Target, an Ig-like domain-containing protein: MTAGFLHFSILFGVLSVCSGSRLRQEDSPPRIVEHPSDLIVSKGEPATLNCKAEGRPTPTVEWYKDGERVETDKEDPRSHRMLLPTGSLFFLRIVHGRKSKPDEGVYVCVARNYLGEAVSHNASLEVASKCSLSL

Starting antibody Fv: VH: QVQLVQSGAEVKKPGASVKVSCKASGYTSNKYQNNWMRQAPGQGLEWMGWIFSTTLLTTYADKFQGRVTFTLDTSISTAYMELSRLRSDDTAVYYCARRPFDSGGIFAITIWGQGTLVTVSS VL: DVVMTQSPLSLPVTLGQPASISCRSSQSLVSEDGDNFLHWYLQKPGQSPQLLIYEASNRFSGVPDRFSGSGSGTDFTLKISRVEAEDVGVYYCMQSLFIPYTFGQGTKLEIK

Folding the sequences together gives this model.
């Protein structure tokens, strides 16, 4: 009786892992609590696109620029973009050349845990000229 | 003009820690990358890492990871470098140096402290 | 790590004569926007380093025009058109494109 019940209970517990495997009362899906804002920045300066997410377990954050995932690998010696522990995207220096404008674009952050994902508002990053005659 | 003034020379035993200060004076931007370098006696320069004044984000060269900590007290314009578990091959002159962000996009370190000699001997 | 190789390592020069120092990097120092992240520093005896040339060819403020930099990619040159007594010291090239930032071994310029 007790052995069979325990075996059955363990089996059902394992089968329900996807929707409530851990402390169901404590866990929650991700929510973006601080969205990135549009930026106008200068070439060569550092910049930060803010993103803060809440959720249980703590969500992982990834960034997308114009629909493509932003590489933040710290092992790449040429990387100028870093994911901060808070979820924000930090640029060591803004890169903006005639041939390549790798940092300019439209960004979103995406927070994920096993209960789902949350997507931020869009934020544009534009690179200003040093001396703008259009103003 | 900005000047970086570092703390005085120190003598330490192996296994100890040292904390070097670097204070800015004069007109100074509050937006800069503060770098730390060292130079062993009669040898070349070695980059240790940086701290950004805006985010306090740090990066350490791999050989110092786990032994070095950079901090910044922006209220008194002072950067700190703490190096732990000192060895005799840590004997060097330690420099703080800055890349200010308001200098027209110059991507070079433009301002150096006078250096701090740290001697590690048993 | 990017290896920076300077030559010569020792450079005796007669006052008033030209001097030339080579710096070679193990990787291209050209950024995506076309700038070269190679800088030249002078460390005079008993002093901290001072910036001479930034981004391969730009003289820093207050640097005499007898100093010039050239090169792109992996090969760079610092030239002094007429060496003066105050030019004595160790010259370093440095790259700031890749982490960690790395220096050449230094070139000791002396008056012979």

The site combines target strand residues, including M82, L84 and F90, with loops carrying K43 to P46, P77, R78, L92, R93, V95 and H96. It offers both hydrophobic surface and charged side chains, most of them basic.

Binder residues are marked HC (heavy chain) or LC (light chain) and numbered sequentially along each chain; unmarked residues belong to the target. Every structure and outcome here comes from computation, with no affinity measured. Each mutant is built on and compared with the reference, the best design up to that point.

## HC L57W and HC F101I

What happens when HC L57W in CDR-H2 is paired with HC F101I in CDR-H3? The predicted effect is negative, and the start remains the reference. Neither design can be placed reliably on the target, so contacts offer no explanation.

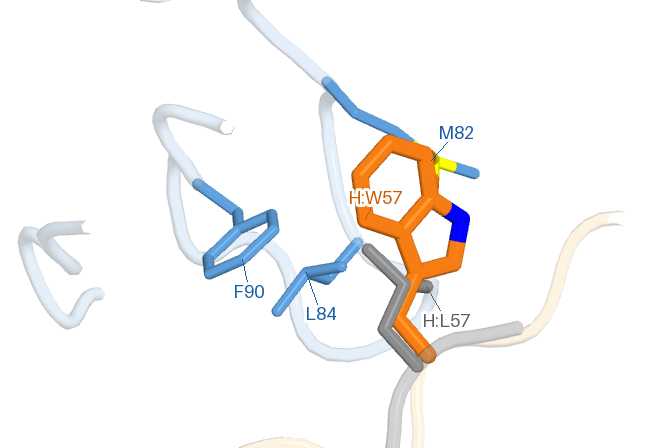
HC L57W is shown with target M82, L84 and F90, with the old side chain gray, the new one orange and target residues blue. Throughout, dashed lines are the polar contacts of just the one model drawn; only those that persist from model to model count as bonds in the text.

## HC F52Y

Does HC F52Y, which adds a hydroxyl in CDR-H2, make a difference? It is predicted to be neutral and is not kept. Whereas the reference has no dependable pose, the tyrosine is modelled against P46, F90 and L92, hydrogen bonding to the L92 backbone. Those contacts bring no clear advantage in this background.

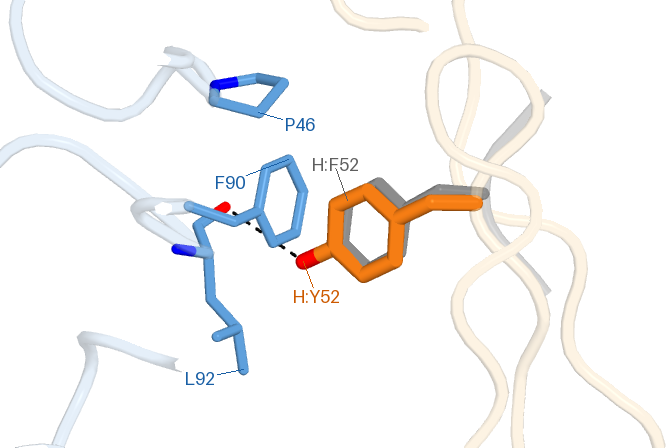
HC F52Y is shown with target P46, F90 and L92.

## LC F37L and LC I99L

How do LC F37L and LC I99L fare together? The pair is computed to be strongly favorable and becomes the reference. The complex now has a defined pose, in which LC L37 of CDR-L1 rests against R93 and LC L99 of CDR-L3 shares a main-chain hydrogen bond with P77. The leucines may let these loops fit better, but neither can be credited alone.

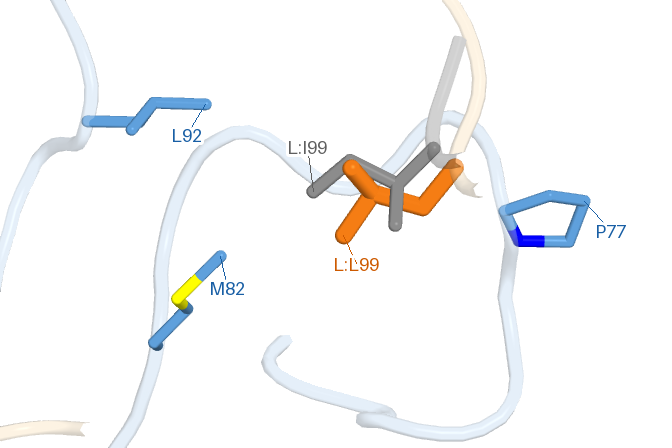
LC I99L is shown with target P77, M82 and L92.

## HC W50L

What does HC W50L do in CDR-H2? It is predicted to be deleterious. The tryptophan lies against M82, while leucine makes no lasting contact. HC T55 also loses L84, HC L57 loses M82, and HC R99 loses its hydrogen bond to L92, although CDR-H3 gains contacts along K43 to E45. The large ring probably helps seat CDR-H2 on the hydrophobic strands.

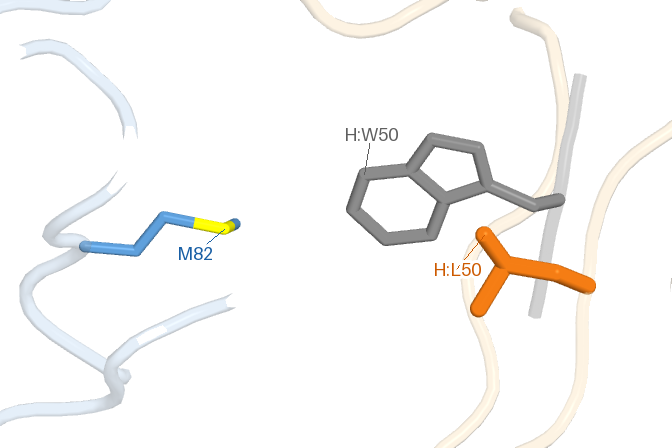
HC W50L is shown with target M82.

## LC D33S

What follows from LC D33S in CDR-L1? The predicted effect is strongly negative. The aspartate forms a salt bridge with R93 and touches K43, V95 and H96; with serine, the binder can no longer be placed with confidence. This basic patch appears to favor a negative charge, which a small hydroxyl cannot supply.

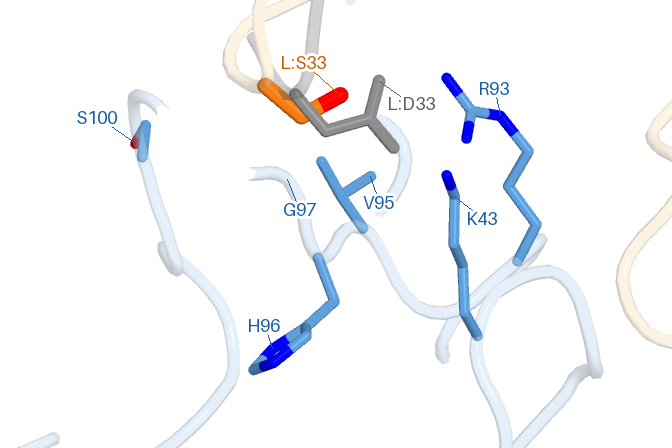
LC D33S is shown with target K43, R93, V95 and H96.

## HC D102I

How does CDR-H3 respond to HC D102I? The mutation is computed to be unfavorable. The aspartate sits near the like charge of E45, but also makes a backbone hydrogen bond to it. Isoleucine holds no stable contact, and the pose shifts, drawing HC T55 from L84 and HC L57 from M82. These losses may outweigh both the relieved repulsion and a new salt bridge from LC E32 to R81.

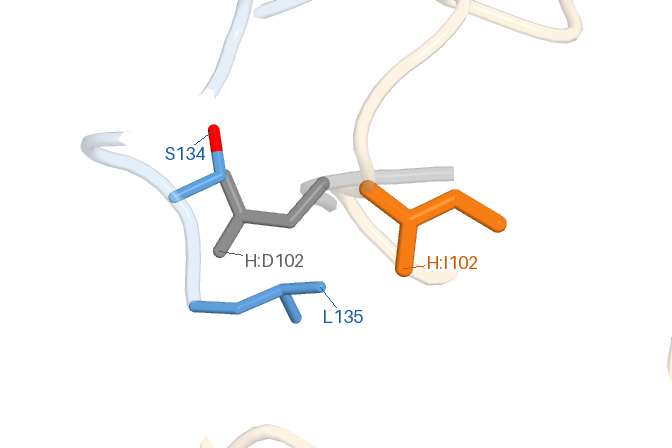
HC D102I is shown with target S134 and L135, with the old binder laid onto the new pose.

## LC F98W

What comes of a larger ring in CDR-L3, LC F98W? It is predicted to be deleterious. Both rings lie against P77 and R78, so the added bulk reaches no new partner, and the contacts do not explain the decline.

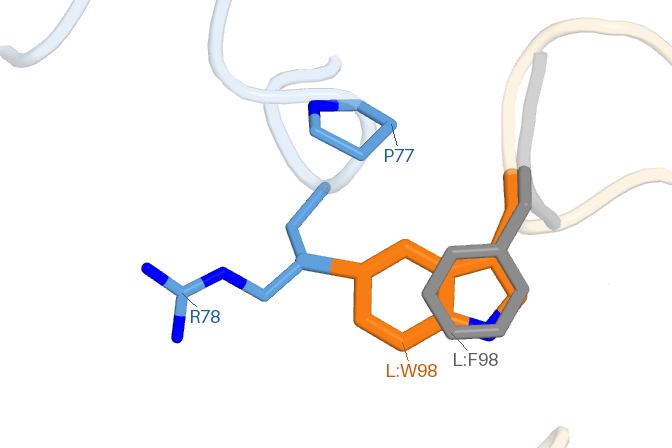
LC F98W is shown with target P77 and R78.

## LC S31D and LC E32D

What if CDR-L1 takes both LC S31D and LC E32D? The combination is computed to be highly unfavorable. LC position 31 exchanges a hydrogen bond to R93 for a salt bridge and touches V95, while LC position 32 leaves P102 to pair with R78. Meanwhile, HC D102 and HC S103 lose their backbone hydrogen bonds to E45. The new salt bridges may come at the expense of fit elsewhere, though the mutations cannot be judged separately.

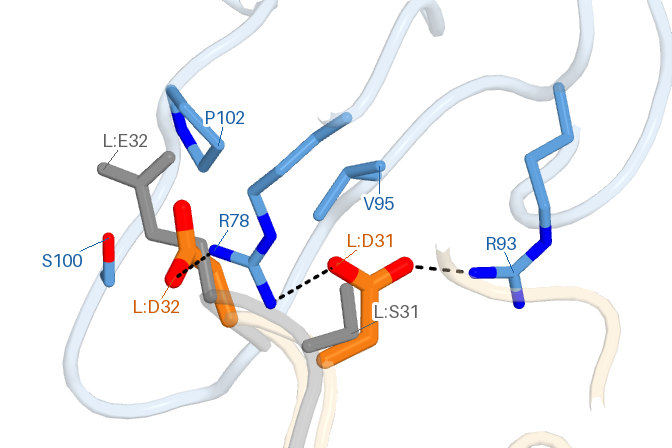
LC S31D and LC E32D are shown with target R78, R93, V95, S100 and P102.

## HC F101Y

Does HC F101Y matter in CDR-H3? It is predicted to be neutral, and phenylalanine stays. Either ring meets P46, which HC R99 now touches too. The hydroxyl seems to be tolerated without finding a hydrogen-bond partner on the target.

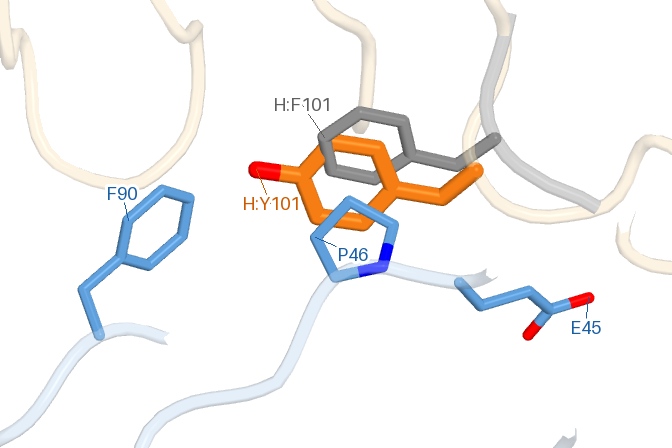
HC F101Y is shown with target E45, P46 and F90.

## HC R99I

What is the effect of HC R99I in CDR-H3? The predicted effect is positive, making this mutant the reference. Arginine hydrogen bonds to the backbones of G44 and L92, whereas isoleucine has no persistent target contact. Elsewhere, HC F52 gains P46, HC F101 gains E45, and LC E32 makes a backbone hydrogen bond to S100.

HC D102 and HC S103 lose their hydrogen bonds to E45, but the charge of HC D102 no longer crowds that glutamate. The benefit is probably indirect, arising from how the surrounding residues settle.

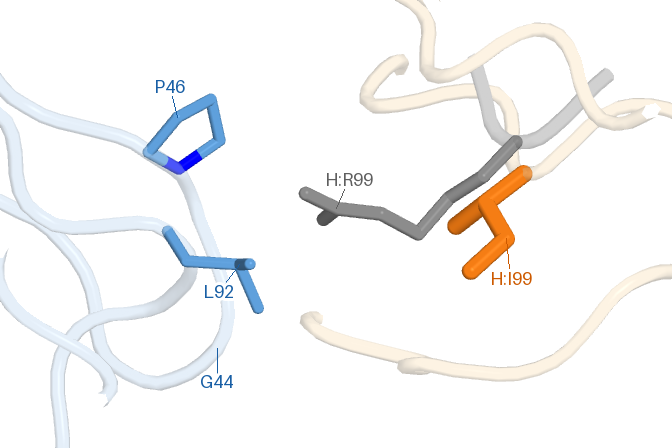
HC R99I is shown with target G44, P46 and L92.

## LC D33R

What does reversing a charge with LC D33R do? It is predicted to be severely deleterious. In the reference, the aspartate bridges to K43 and R93, touches V95 and H96, and hydrogen bonds to the H96 backbone. With arginine no reliable pose emerges, plausibly because a long, positive side chain is repelled by this patch.

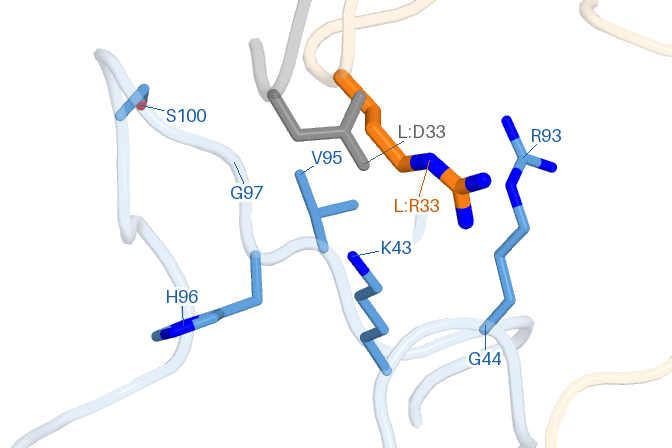
LC D33R is shown with target K43, R93, V95 and H96.

## HC F52Y in a new background

How does HC F52Y behave alongside LC F37L, LC I99L and HC R99I? Here it is predicted to be beneficial, and it joins the reference. Tyrosine keeps the ring's contacts with P46, F90 and L92 and adds a hydrogen bond to the L92 backbone. That bond likely accounts for the gain, even as LC D33 loses its salt bridge to R93. Since the same mutation is neutral in the starting design, its value seems to depend on the rest of the interface.

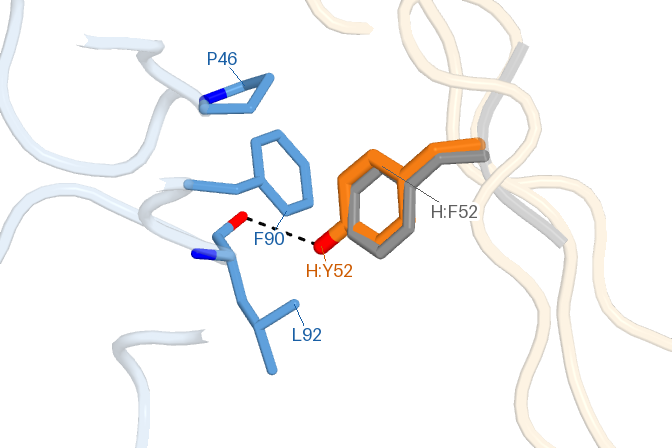
HC F52Y is shown with target P46, F90 and L92.

## HC G104D

Does HC G104D in CDR-H3 change anything? The computed effect is neutral, and it is not carried forward. Glycine only grazes E45 and aspartate merely brushes K130, suggesting a position at the edge of the interface.

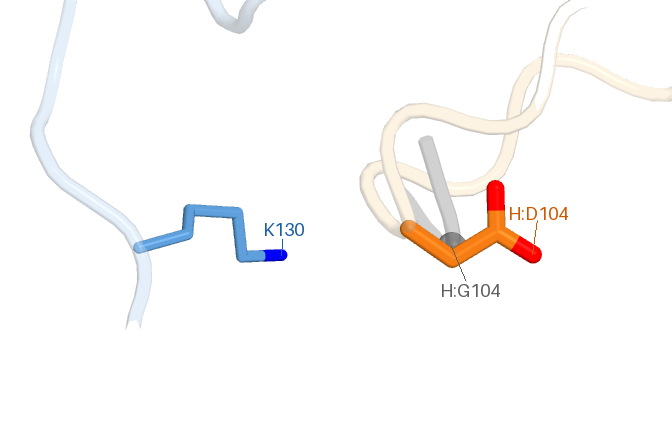
HC G104D is shown with target K130.

## HC F101M

What happens when HC F101M replaces a ring with a flexible chain? The result is computed to be unfavorable. Methionine keeps P46 but trades E45 for R93. LC S31 and LC L37 both lose R93, while HC K31 gains a salt bridge with E45. Methionine may disturb the way the light chain holds that arginine.

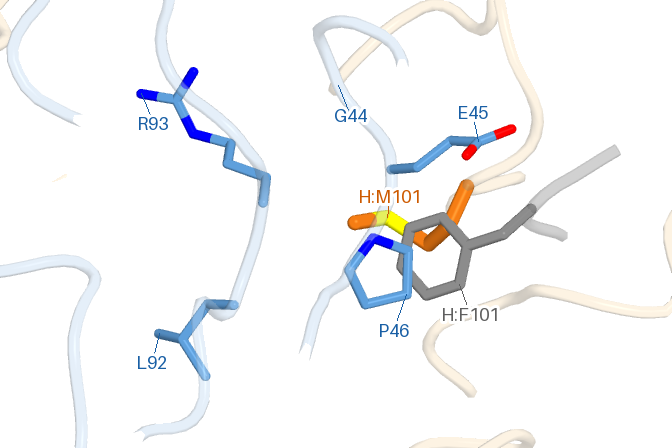
HC F101M is shown with target E45, P46, L92 and R93.

## LC L37D and LC F98Y

How does LC L37D combine with LC F98Y? The predicted effect is large and negative. LC D37 forms a salt bridge with R93 in place of the leucine's nonpolar contact, and LC Y98 keeps P77 and R78. Contacts appear from LC E32 to R81 and LC L97 to R78, but LC S31 loses its hydrogen bond to R93 and HC L57 leaves M82. Burying a carboxylate may cost more than the bridge repays, although the tyrosine could also contribute.

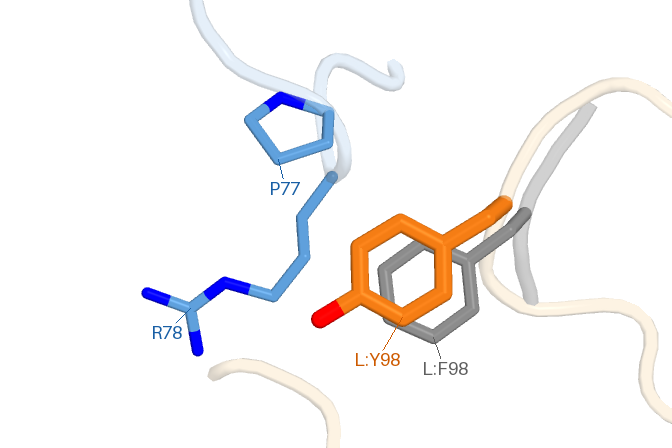
LC F98Y is shown with target P77 and R78.

## HC F101W

What about a larger aromatic, HC F101W? It is predicted to be deleterious. Tryptophan meets E45 and P46 just as phenylalanine does, so the contacts give no reason. Taken with the tyrosine and methionine mutants, it suggests that a single six-membered ring fits best.

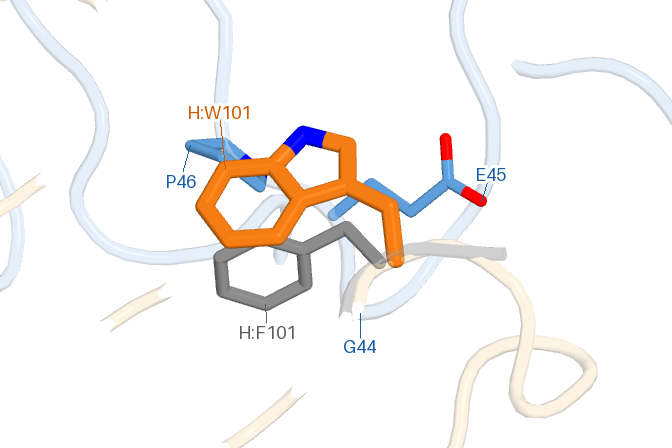
HC F101W is shown with target G44, E45 and P46.

## LC D33I

How does the hydrophobic mutation LC D33I fare? It is computed to be unfavorable. Isoleucine lies along V95, H96, G97, S100 and P102, but gives up the K43 salt bridge and the H96 hydrogen bond. LC D35 also loses K43, LC S31 loses R93 and HC L57 loses M82, though salt bridges form elsewhere with E45 and R81. Nonpolar contact may preserve a pose where serine and arginine do not, without making up for the missing carboxylate.

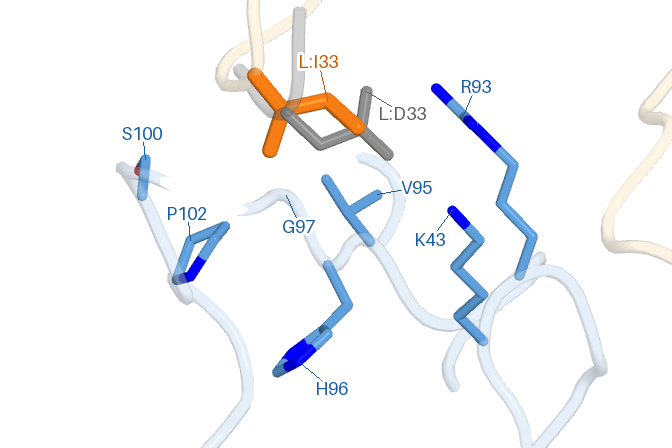
LC D33I is shown with target K43, R93, V95, H96, G97, S100 and P102.

## The best design

Which variant ranks highest? It carries HC F52Y, HC R99I, LC F37L and LC I99L, and is computed to be far more favorable than the start, with a confidently predicted interface.

Its sequence: VH: QVQLVQSGAEVKKPGASVKVSCKASGYTSNKYQNNWMRQAPGQGLEWMGWIYSTTLLTTYADKFQGRVTFTLDTSISTAYMELSRLRSDDTAVYYCARIPFDSGGIFAITIWGQGTLVTVSS VL: DVVMTQSPLSLPVTLGQPASISCRSSQSLVSEDGDNLLHWYLQKPGQSPQLLIYEASNRFSGVPDRFSGSGSGTDFTLKISRVEAEDVGVYYCMQSLFLPYTFGQGTKLEIK

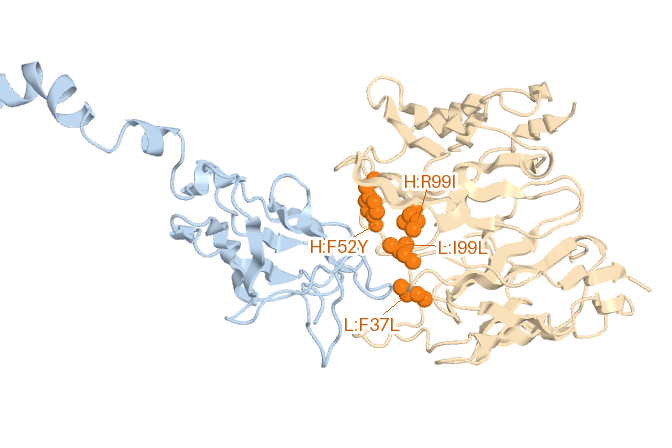
The whole final complex is shown with the target pale blue, the binder pale orange and side chains that differ from the start as orange spheres.

## What does this target want from a binder?

On the hydrophobic surface, the predictions favor aromatic and aliphatic heavy-chain residues: HC W50 against L92, HC L57 across M82, L84 and F90, and HC Y52 on P46, F90 and L92, with a hydrogen bond to the L92 backbone. Phenylalanine or tyrosine suits HC position 101 beside P46, and isoleucine is preferred to arginine at HC position 99.

On the basic loops, they favor LC D33, which pairs with K43 alongside LC D35. R93 is held by the uncharged LC S31, LC L37 and HC F107, while LC F98 covers P77 and R78.

The predictions disfavor replacing LC D33, shrinking HC W50 to leucine, and placing tryptophan at LC 98, tryptophan or methionine at HC 101, or isoleucine at HC 102. Extra aspartates aimed at R93 also fare poorly despite forming salt bridges, though they appear only in double mutants.